The target is a RusA family crossover junction endodeoxyribonuclease from Pseudomonadota.

Target sequence: MNKITLPYPAPALMPNRKHGHHWATTQQAKAKARQEAYLLSGSLKYTGGGLKITFYTPDNRKRDLDNLLAAMKPALDGMAQAIGVDDALFDEIHLKKTKAQNKAAARVEIELLSG

Starting minibinder sequence: DEEEVRRRAENFSRFSMNELRELFAEAEAQAGDDEETRRLFLEEATDYVASFERALRQLADRLPDDEGIRRFVREAQDEMLRELEHMLRELESQ

Structure prediction before any mutation:
């Protein structure tokens, strides 16, 4: 099994929404995202094939994939630390988004691809 | 494997302690004398410690009931709380 499921990124992590949040709230959201990813990634093994990140969005609002990826930066850092790799070694990242079945089903799935 | 879970718990504790220290360093750099920022930092740091405790308990619950592991969990929680208290005293003394 080389896949984890994370919560959909908090609003405080989105580049276009961070100015609407107090600095301390944004820093804590980053720390929690790193912590959650670290905890969930302990059994993953990276073999050099890159990452696949699938966003299951909570509604029909337009969302740029580059903003979603930027919001995932803390989680990717946490995952990299848990599995003992430098995140600069992720040479390929495949991004996909699709609408979740409902708001409660919103999530992010990260799969480590075989190298 | 019991040794692998212990290793993961130890690494998780070090990771979480470093994160708390980074939060303090950023708060110290940004807050200065701003009471609102200090208050929010205290709330966020306390919540972070609570999240750490929940995560560590979930990890420990997947292990056999082993006094060595339960002692490690208690000691890790106590260490995190002591570090939080230390950092708060340092922040308030400025």

Every structure described here, and every gain, loss or tie in binding, was estimated by computation rather than measured.

The first round changed Gln30 to Arg in the binder's first helix. The glutamine had no contacts that could be trusted, because the starting design could not be placed reliably on the target. By the model's reckoning, the variant was a stronger binder than the start, and it became the reference. Arg30 lay against the target's Trp23. Arginine has a long chain and a flat, charged tip that sit well on aromatic rings, which may have helped the binder settle into one position.

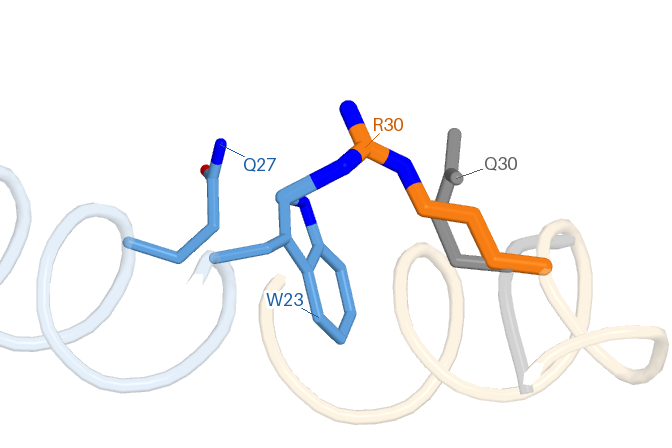
Gln30 to Arg near the target's Trp23 and Gln27, with the old side chain in gray, the new one in orange and target residues in blue. Here and below, any dashes link polar atoms that lie close in one sampled model; the discussion ignores those that don't recur across predictions.

The second round changed Leu23 to Phe, also in the first helix, where the leucine rested against the target's Gln27 and Ala31. With this edit, the complex was predicted to form less readily, and the reference stood. The variant had no dependable placement from which to read new contacts. A rigid ring probably fitted poorly where a smaller, branched side chain had nestled against the target's helix.

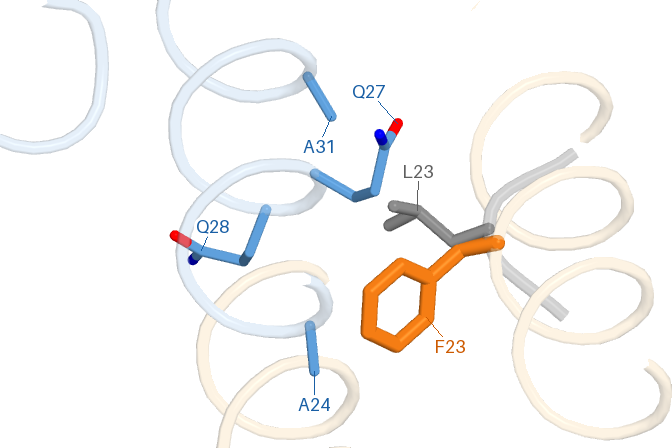
Leu23 to Phe beside the target's Ala24, Gln27, Gln28 and Ala31.

The third round changed Glu44 to Asp in the binder's second helix. The glutamate hydrogen-bonded to the target's Thr25 and lay along both Thr25 and Gln28. The edit amounted to a downgrade in predicted binding and was dropped. The model no longer settled on an arrangement for the two proteins. Aspartate keeps the charge but is one carbon shorter, so reach was probably what this position needed.

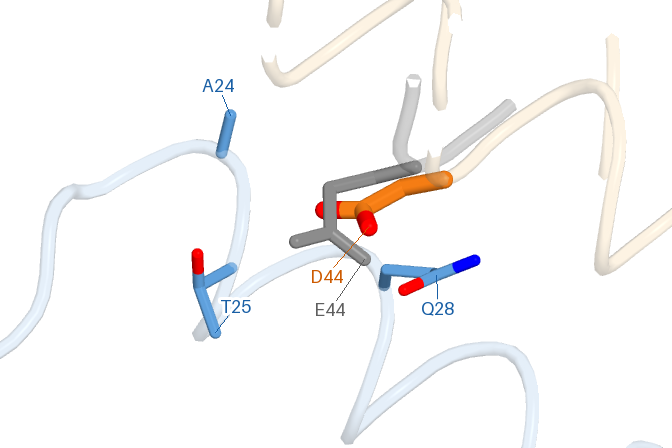
Glu44 to Asp with the target's Ala24, Thr25 and Gln28.

The fourth round changed Ser16 to Glu in the first helix, replacing a hydroxyl that hydrogen-bonded to the target's Gln35. The model rated this variant a far weaker binder than the reference, and it was set aside. Its position on the target was uncertain. Glutamate can accept hydrogen bonds, but it is longer and charged, and it may have been unable to fit where the small serine met Gln35.

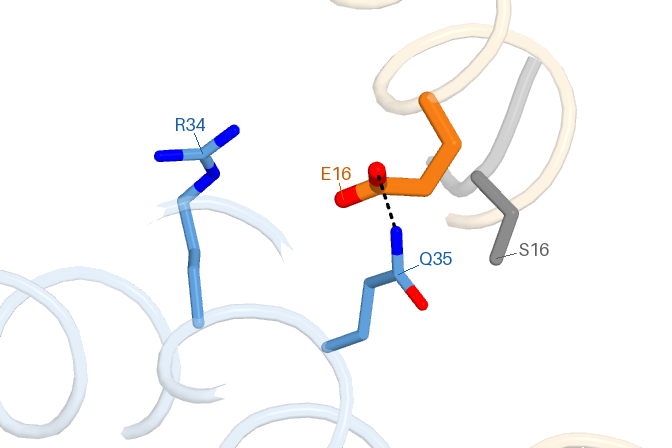
Ser16 to Glu next to the target's Arg34 and Gln35.

The fifth round changed Asp47 to Gln in the second helix, where the aspartate made a hydrogen bond to the target's Gln28. The complex was expected to form about as readily as before, so the reference kept its aspartate. Gln47 only brushed Gln28. Giving up both the bond and the negative charge made little difference, which suggested that neither was essential here.

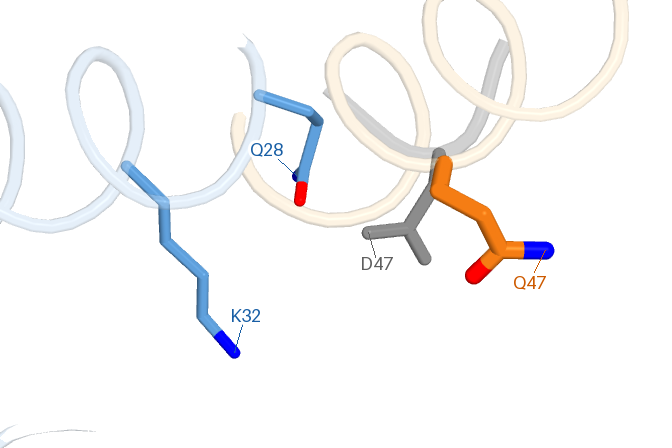
Asp47 to Gln near the target's Gln28 and Lys32.

The sixth round combined Glu19 to Ile in the first helix with Tyr48 to Trp in the second. Glu19 lay against the target's Arg34 and formed a salt bridge with it. Tyr48 covered the target's Ala31, Lys32 and Gln35 and hydrogen-bonded to Gln35. The pair counted as a downgrade to modelled binding and was not kept. No trustworthy complex emerged. Isoleucine cannot make a salt bridge, and tryptophan is bulkier than tyrosine and lacks its hydroxyl, so either edit could have been responsible.

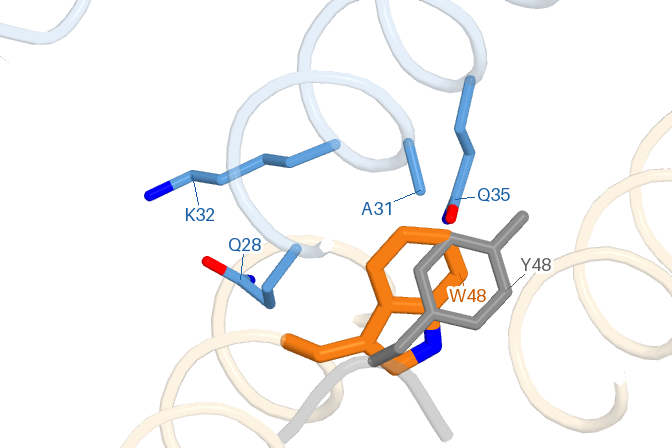
Tyr48 to Trp with the target's Gln28, Ala31, Lys32 and Gln35.

The seventh round made Glu26 to Asp and Ala27 to Val, both in the first helix. Glu26 leaned on the target's Trp23, while Ala27 only grazed it. By the model's estimate, the variant was about as good a binder as the reference, which stayed in place. Both new side chains lay against Trp23, and elsewhere the binder's Ser51 lost a hydrogen bond to the target's Gln35. These positions may simply have been tolerant, or a small gain may have offset a small loss.

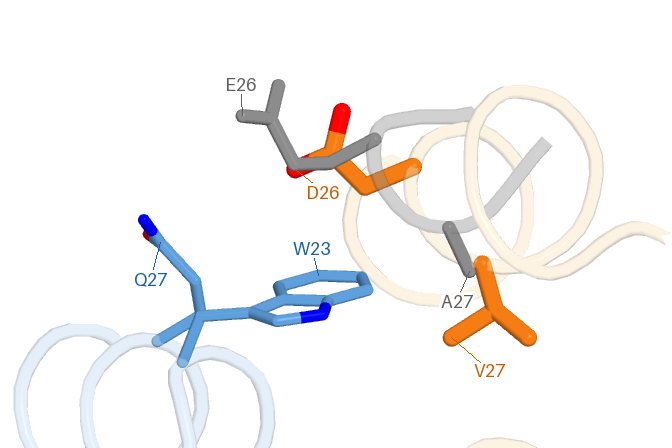
Glu26 to Asp and Ala27 to Val beside the target's Trp23 and Gln27.

The eighth round paired Phe12 to Gln with Ala27 to Val, again in the first helix. Phe12 pressed against the target's Gln35 and Leu39, and Ala27 had its light contact with the target's Trp23. The complex was predicted to form far less readily, and both edits were discarded. The binder could not be positioned with any certainty. Valine had been tolerated in the previous round, so suspicion fell on swapping a nonpolar ring for a polar amide beside Leu39, although that edit was not tested alone.

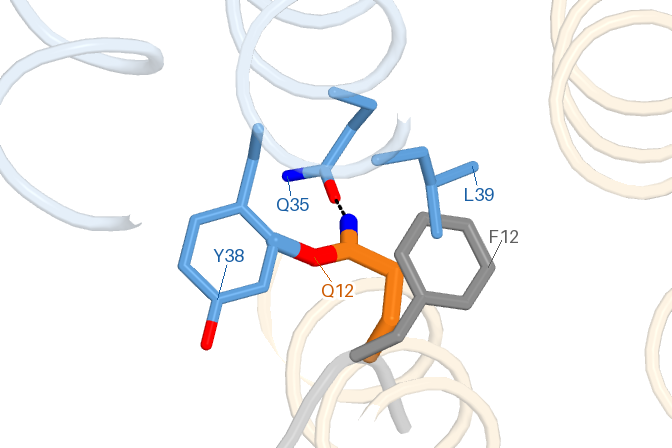
Phe12 to Gln near the target's Gln35, Tyr38 and Leu39.

The ninth round made Arg8 to Leu and Phe12 to Tyr, near the start of the first helix. Arg8 hydrogen-bonded to the backbone of the target's Leu39 and lay over Gly42 in a target loop, while Phe12 rested on Gln35 and Leu39. Together the edits were a large downgrade to predicted binding, and neither was carried forward. The placement was again unreliable. Leucine's side chain cannot donate a hydrogen bond, and tyrosine may have put a hydroxyl where a plain ring fitted better, but the two effects could not be separated.

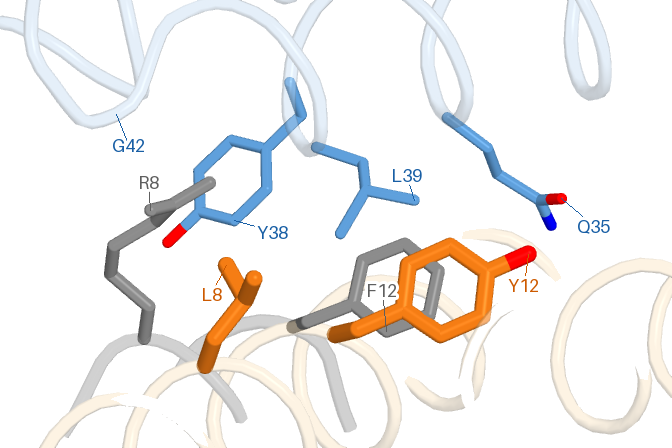
Arg8 to Leu and Phe12 to Tyr with the target's Gln35, Tyr38, Leu39 and Gly42.

The tenth round made Phe41 to Trp and Ala55 to Gly in the second helix. Phe41 just reached the target's Ala24, and Ala55 just reached its Leu39. The model judged the variant a far stronger binder, and it became the reference with both edits added to Arg30. Trp41 now grazed the target's Gln27, Gly55 remained in light contact with Leu39, and the binder's Asp47 lost its hydrogen bond to the target's Gln28. These contacts did not explain so large a gain. A broader ring or the removal of a methyl group might have improved the fit, but neither edit could be credited separately.

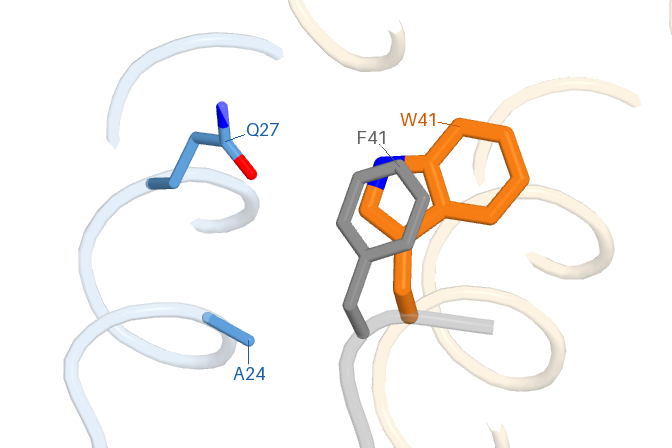
Phe41 to Trp near the target's Ala24 and Gln27.

The eleventh round changed Ala45 to Gly in the second helix, where the alanine skimmed the target's Gln28. The modelled complex formed less readily, so alanine stayed. Gly45 still skimmed Gln28, but the binder's Thr37 lost a hydrogen bond to His22 in a target loop. Glycine tends to loosen a helix, which may have disturbed that contact two turns away.

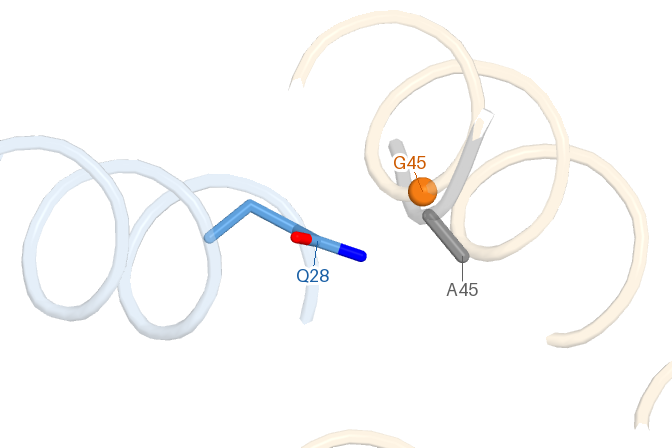
Ala45 to Gly beside the target's Gln28.

The twelfth round changed Ser51 to Leu in the second helix. The serine hydrogen-bonded to the target's Gln35. In the predictions this was a severe downgrade to binding, and the reference was unchanged. Leu51 lay against the target's Lys32 and Gln35, with a backbone hydrogen bond to Gln35. The binder also gained a salt bridge from its Glu22 to the target's Arg34, and its Trp41 and Glu44 came to rest on the target's Trp23 and Ala24, respectively.

Against those gains, the binder's Leu23 left the target's Ala31, Asp47 lost a salt bridge to the target's Lys32, and Tyr48 no longer lay against the target's Gln35. The bulkier side chain seemed to have shifted the whole interface, and the new contacts did not make up for the old fit.

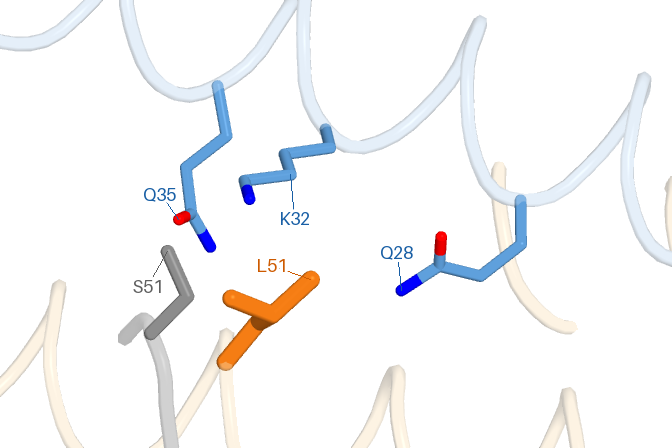
Ser51 to Leu with the target's Gln28, Lys32 and Gln35.

The thirteenth round made Phe15 to Leu and Ser16 to Pro in the first helix. Phe15 sat among the target's Arg34, Gln35, Tyr38 and Gln81, and Ser16 hydrogen-bonded to Gln35. By the model's reckoning, this was a much weaker binder than the reference, and it was abandoned. No convincing arrangement was found. Leucine offers less surface than the ring, while proline removes the hydroxyl and disrupts a helical backbone. Either could have hurt, and losing the serine was something this variant shared with the fourth round.

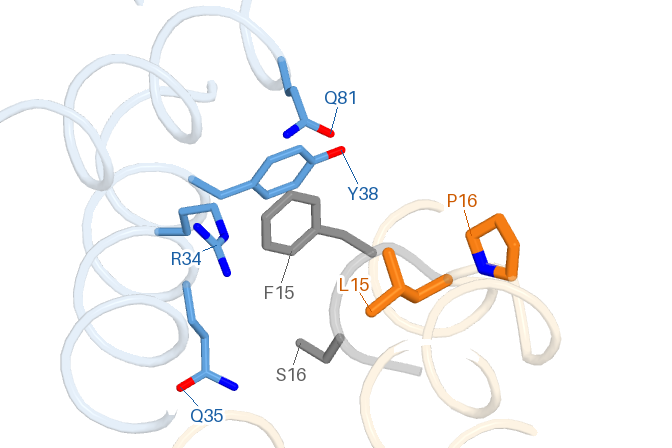
Phe15 to Leu and Ser16 to Pro, laid onto the earlier design's pose, with the target's Arg34, Gln35, Tyr38 and Gln81.

The fourteenth round changed Leu40 to Ile in the second helix, where the leucine lay against the target's His22. The complex was predicted to form more readily, and this variant became the reference. Ile40 touched the same histidine, so the contacts alone did not account for the gain. Isoleucine is the same size but branches nearer the backbone, and that shape may have matched the ring better.

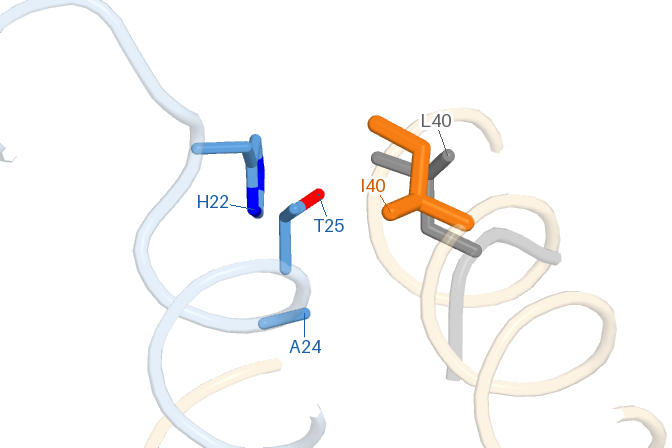
Leu40 to Ile near the target's His22, Ala24 and Thr25.

The fifteenth round changed Tyr48 to Asn in the second helix. The tyrosine still spanned the target's Ala31, Lys32 and Gln35, with its hydrogen bond to Gln35. The edit was a major downgrade to expected binding and was not retained. The model could not seat the variant reliably. Asparagine can form hydrogen bonds but lacks the ring's reach and surface. Since the earlier tryptophan variant had also lost ground, albeit with another edit, the site seemed to favor tyrosine's particular size and hydroxyl.

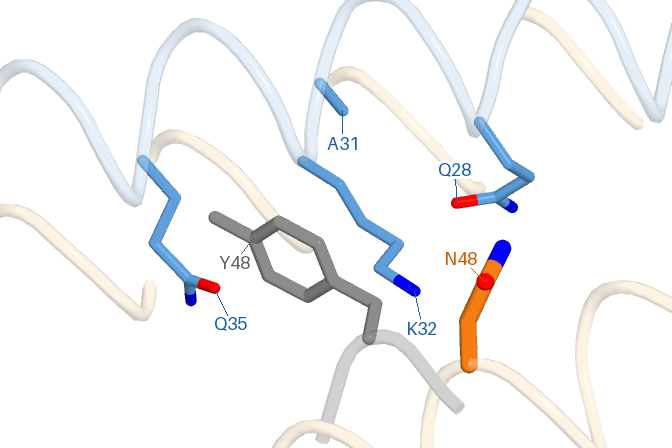
Tyr48 to Asn, laid onto the earlier design's pose, with the target's Gln28, Ala31, Lys32 and Gln35.

The sixteenth round changed Ser51 to Gly in the second helix. In the current reference, the serine only lightly touched the target's Lys32 and Gln35. The variant was computed to be a far weaker binder, so serine stayed. Gly51 grazed Gln35 alone. The binder's Glu44 came away from the target's Thr25, and Tyr48 lost both its contact with the target's Lys32 and its hydrogen bond to Gln35.

Serine's own hydrogen bond had come and gone between designs, so it was an unlikely explanation. With both leucine and glycine disturbing Tyr48, the position more probably needed a small side chain that supported the helix without crowding the tyrosine.

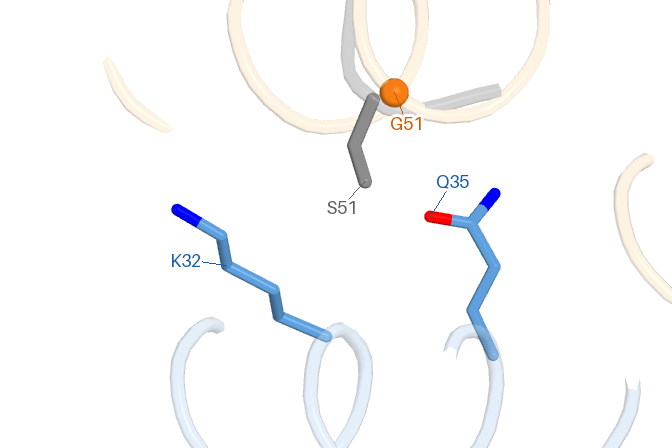
Ser51 to Gly beside the target's Lys32 and Gln35.

The seventeenth round changed Leu56 to Met in the second helix, at a position with no lasting contact with the target. The complex was expected to form much less readily, and the edit was dropped. Met56 made no lasting contact either, yet the first helix's contacts changed. The binder's Glu26 came against the target's Trp23, while Phe15 left the target's Gln81, Glu19 stopped resting on the target's Arg34, and Leu23 lost a backbone hydrogen bond to the target's Gln27. The leucine may have helped hold the binder's helices in register, making the effect indirect.

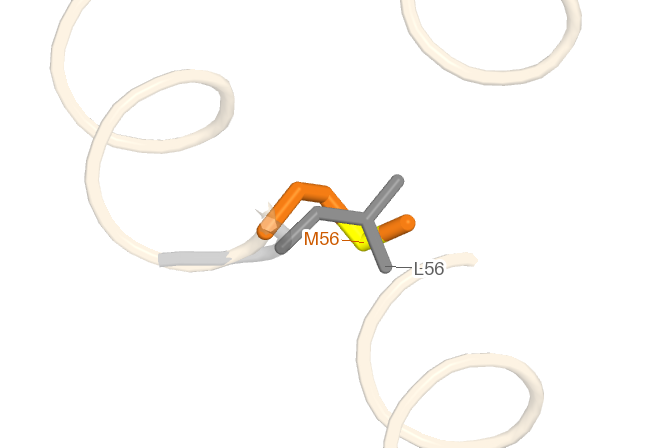
Leu56 to Met, with no target residue close enough to be drawn.

The best design overall was the reference from the fourteenth round, carrying Gln30 to Arg, Leu40 to Ile, Phe41 to Trp and Ala55 to Gly. It was predicted to bind far better than the start, and its interface was modelled with confidence.

Final sequence: DEEEVRRRAENFSRFSMNELRELFAEAEARAGDDEETRRIWLEEATDYVASFERGLRQLADRLPDDEGIRRFVREAQDEMLRELEHMLRELESQ

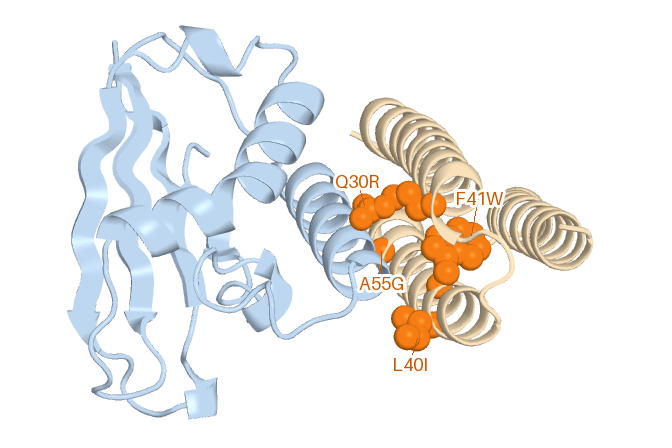
The whole final complex, with the target in pale blue, the binder in pale orange and the side chains that differ from the start as orange spheres.

The predictions favored two binder helices lying along the target's mostly helical stretch from His22 to Ser43. Around the target's Gln35, they favored aromatic rings and a small hydroxyl. Phe12 lay on Gln35, Tyr38 and Leu39, Phe15 sat among Arg34, Gln35, Tyr38 and Gln81, and Ser16 and Tyr48 hydrogen-bonded to Gln35. Nearby, the binder's Glu19 paired with the target's Arg34, its Arg8 hydrogen-bonded to the target's Leu39 backbone and Ser43, and its Leu59 added nonpolar contact with Leu39. The evidence was firmest for Ser16 and Tyr48, since positions 8, 12, 15 and 19 were only edited in pairs.

Toward the other end, the model preferred a branched Leu23 against the target's Gln27, Gln28 and Ala31, and a long Glu44 reaching its Thr25 and Gln28. It also favored Arg30 on the target's Trp23 and Ile40 on its His22, to which the binder's Thr37 hydrogen-bonded. Trp41, which arrived together with Gly55, ended up against the target's Ala24 and hydrogen-bonded to its Gln27. Binder positions 26, 27 and 47 appeared more forgiving, even though the final Glu26 hydrogen-bonded to the target's Gln27 and Asp47 formed a salt bridge with its Lys32.

On the binder, the predictions argued against extra bulk at positions 16, 23 and 51, shorter side chains at 44 and 48, glycine at 45 or 51, and methionine in place of Leu56. They favored side chains whose size and shape preserved the seating of both helices over those that merely added contacts.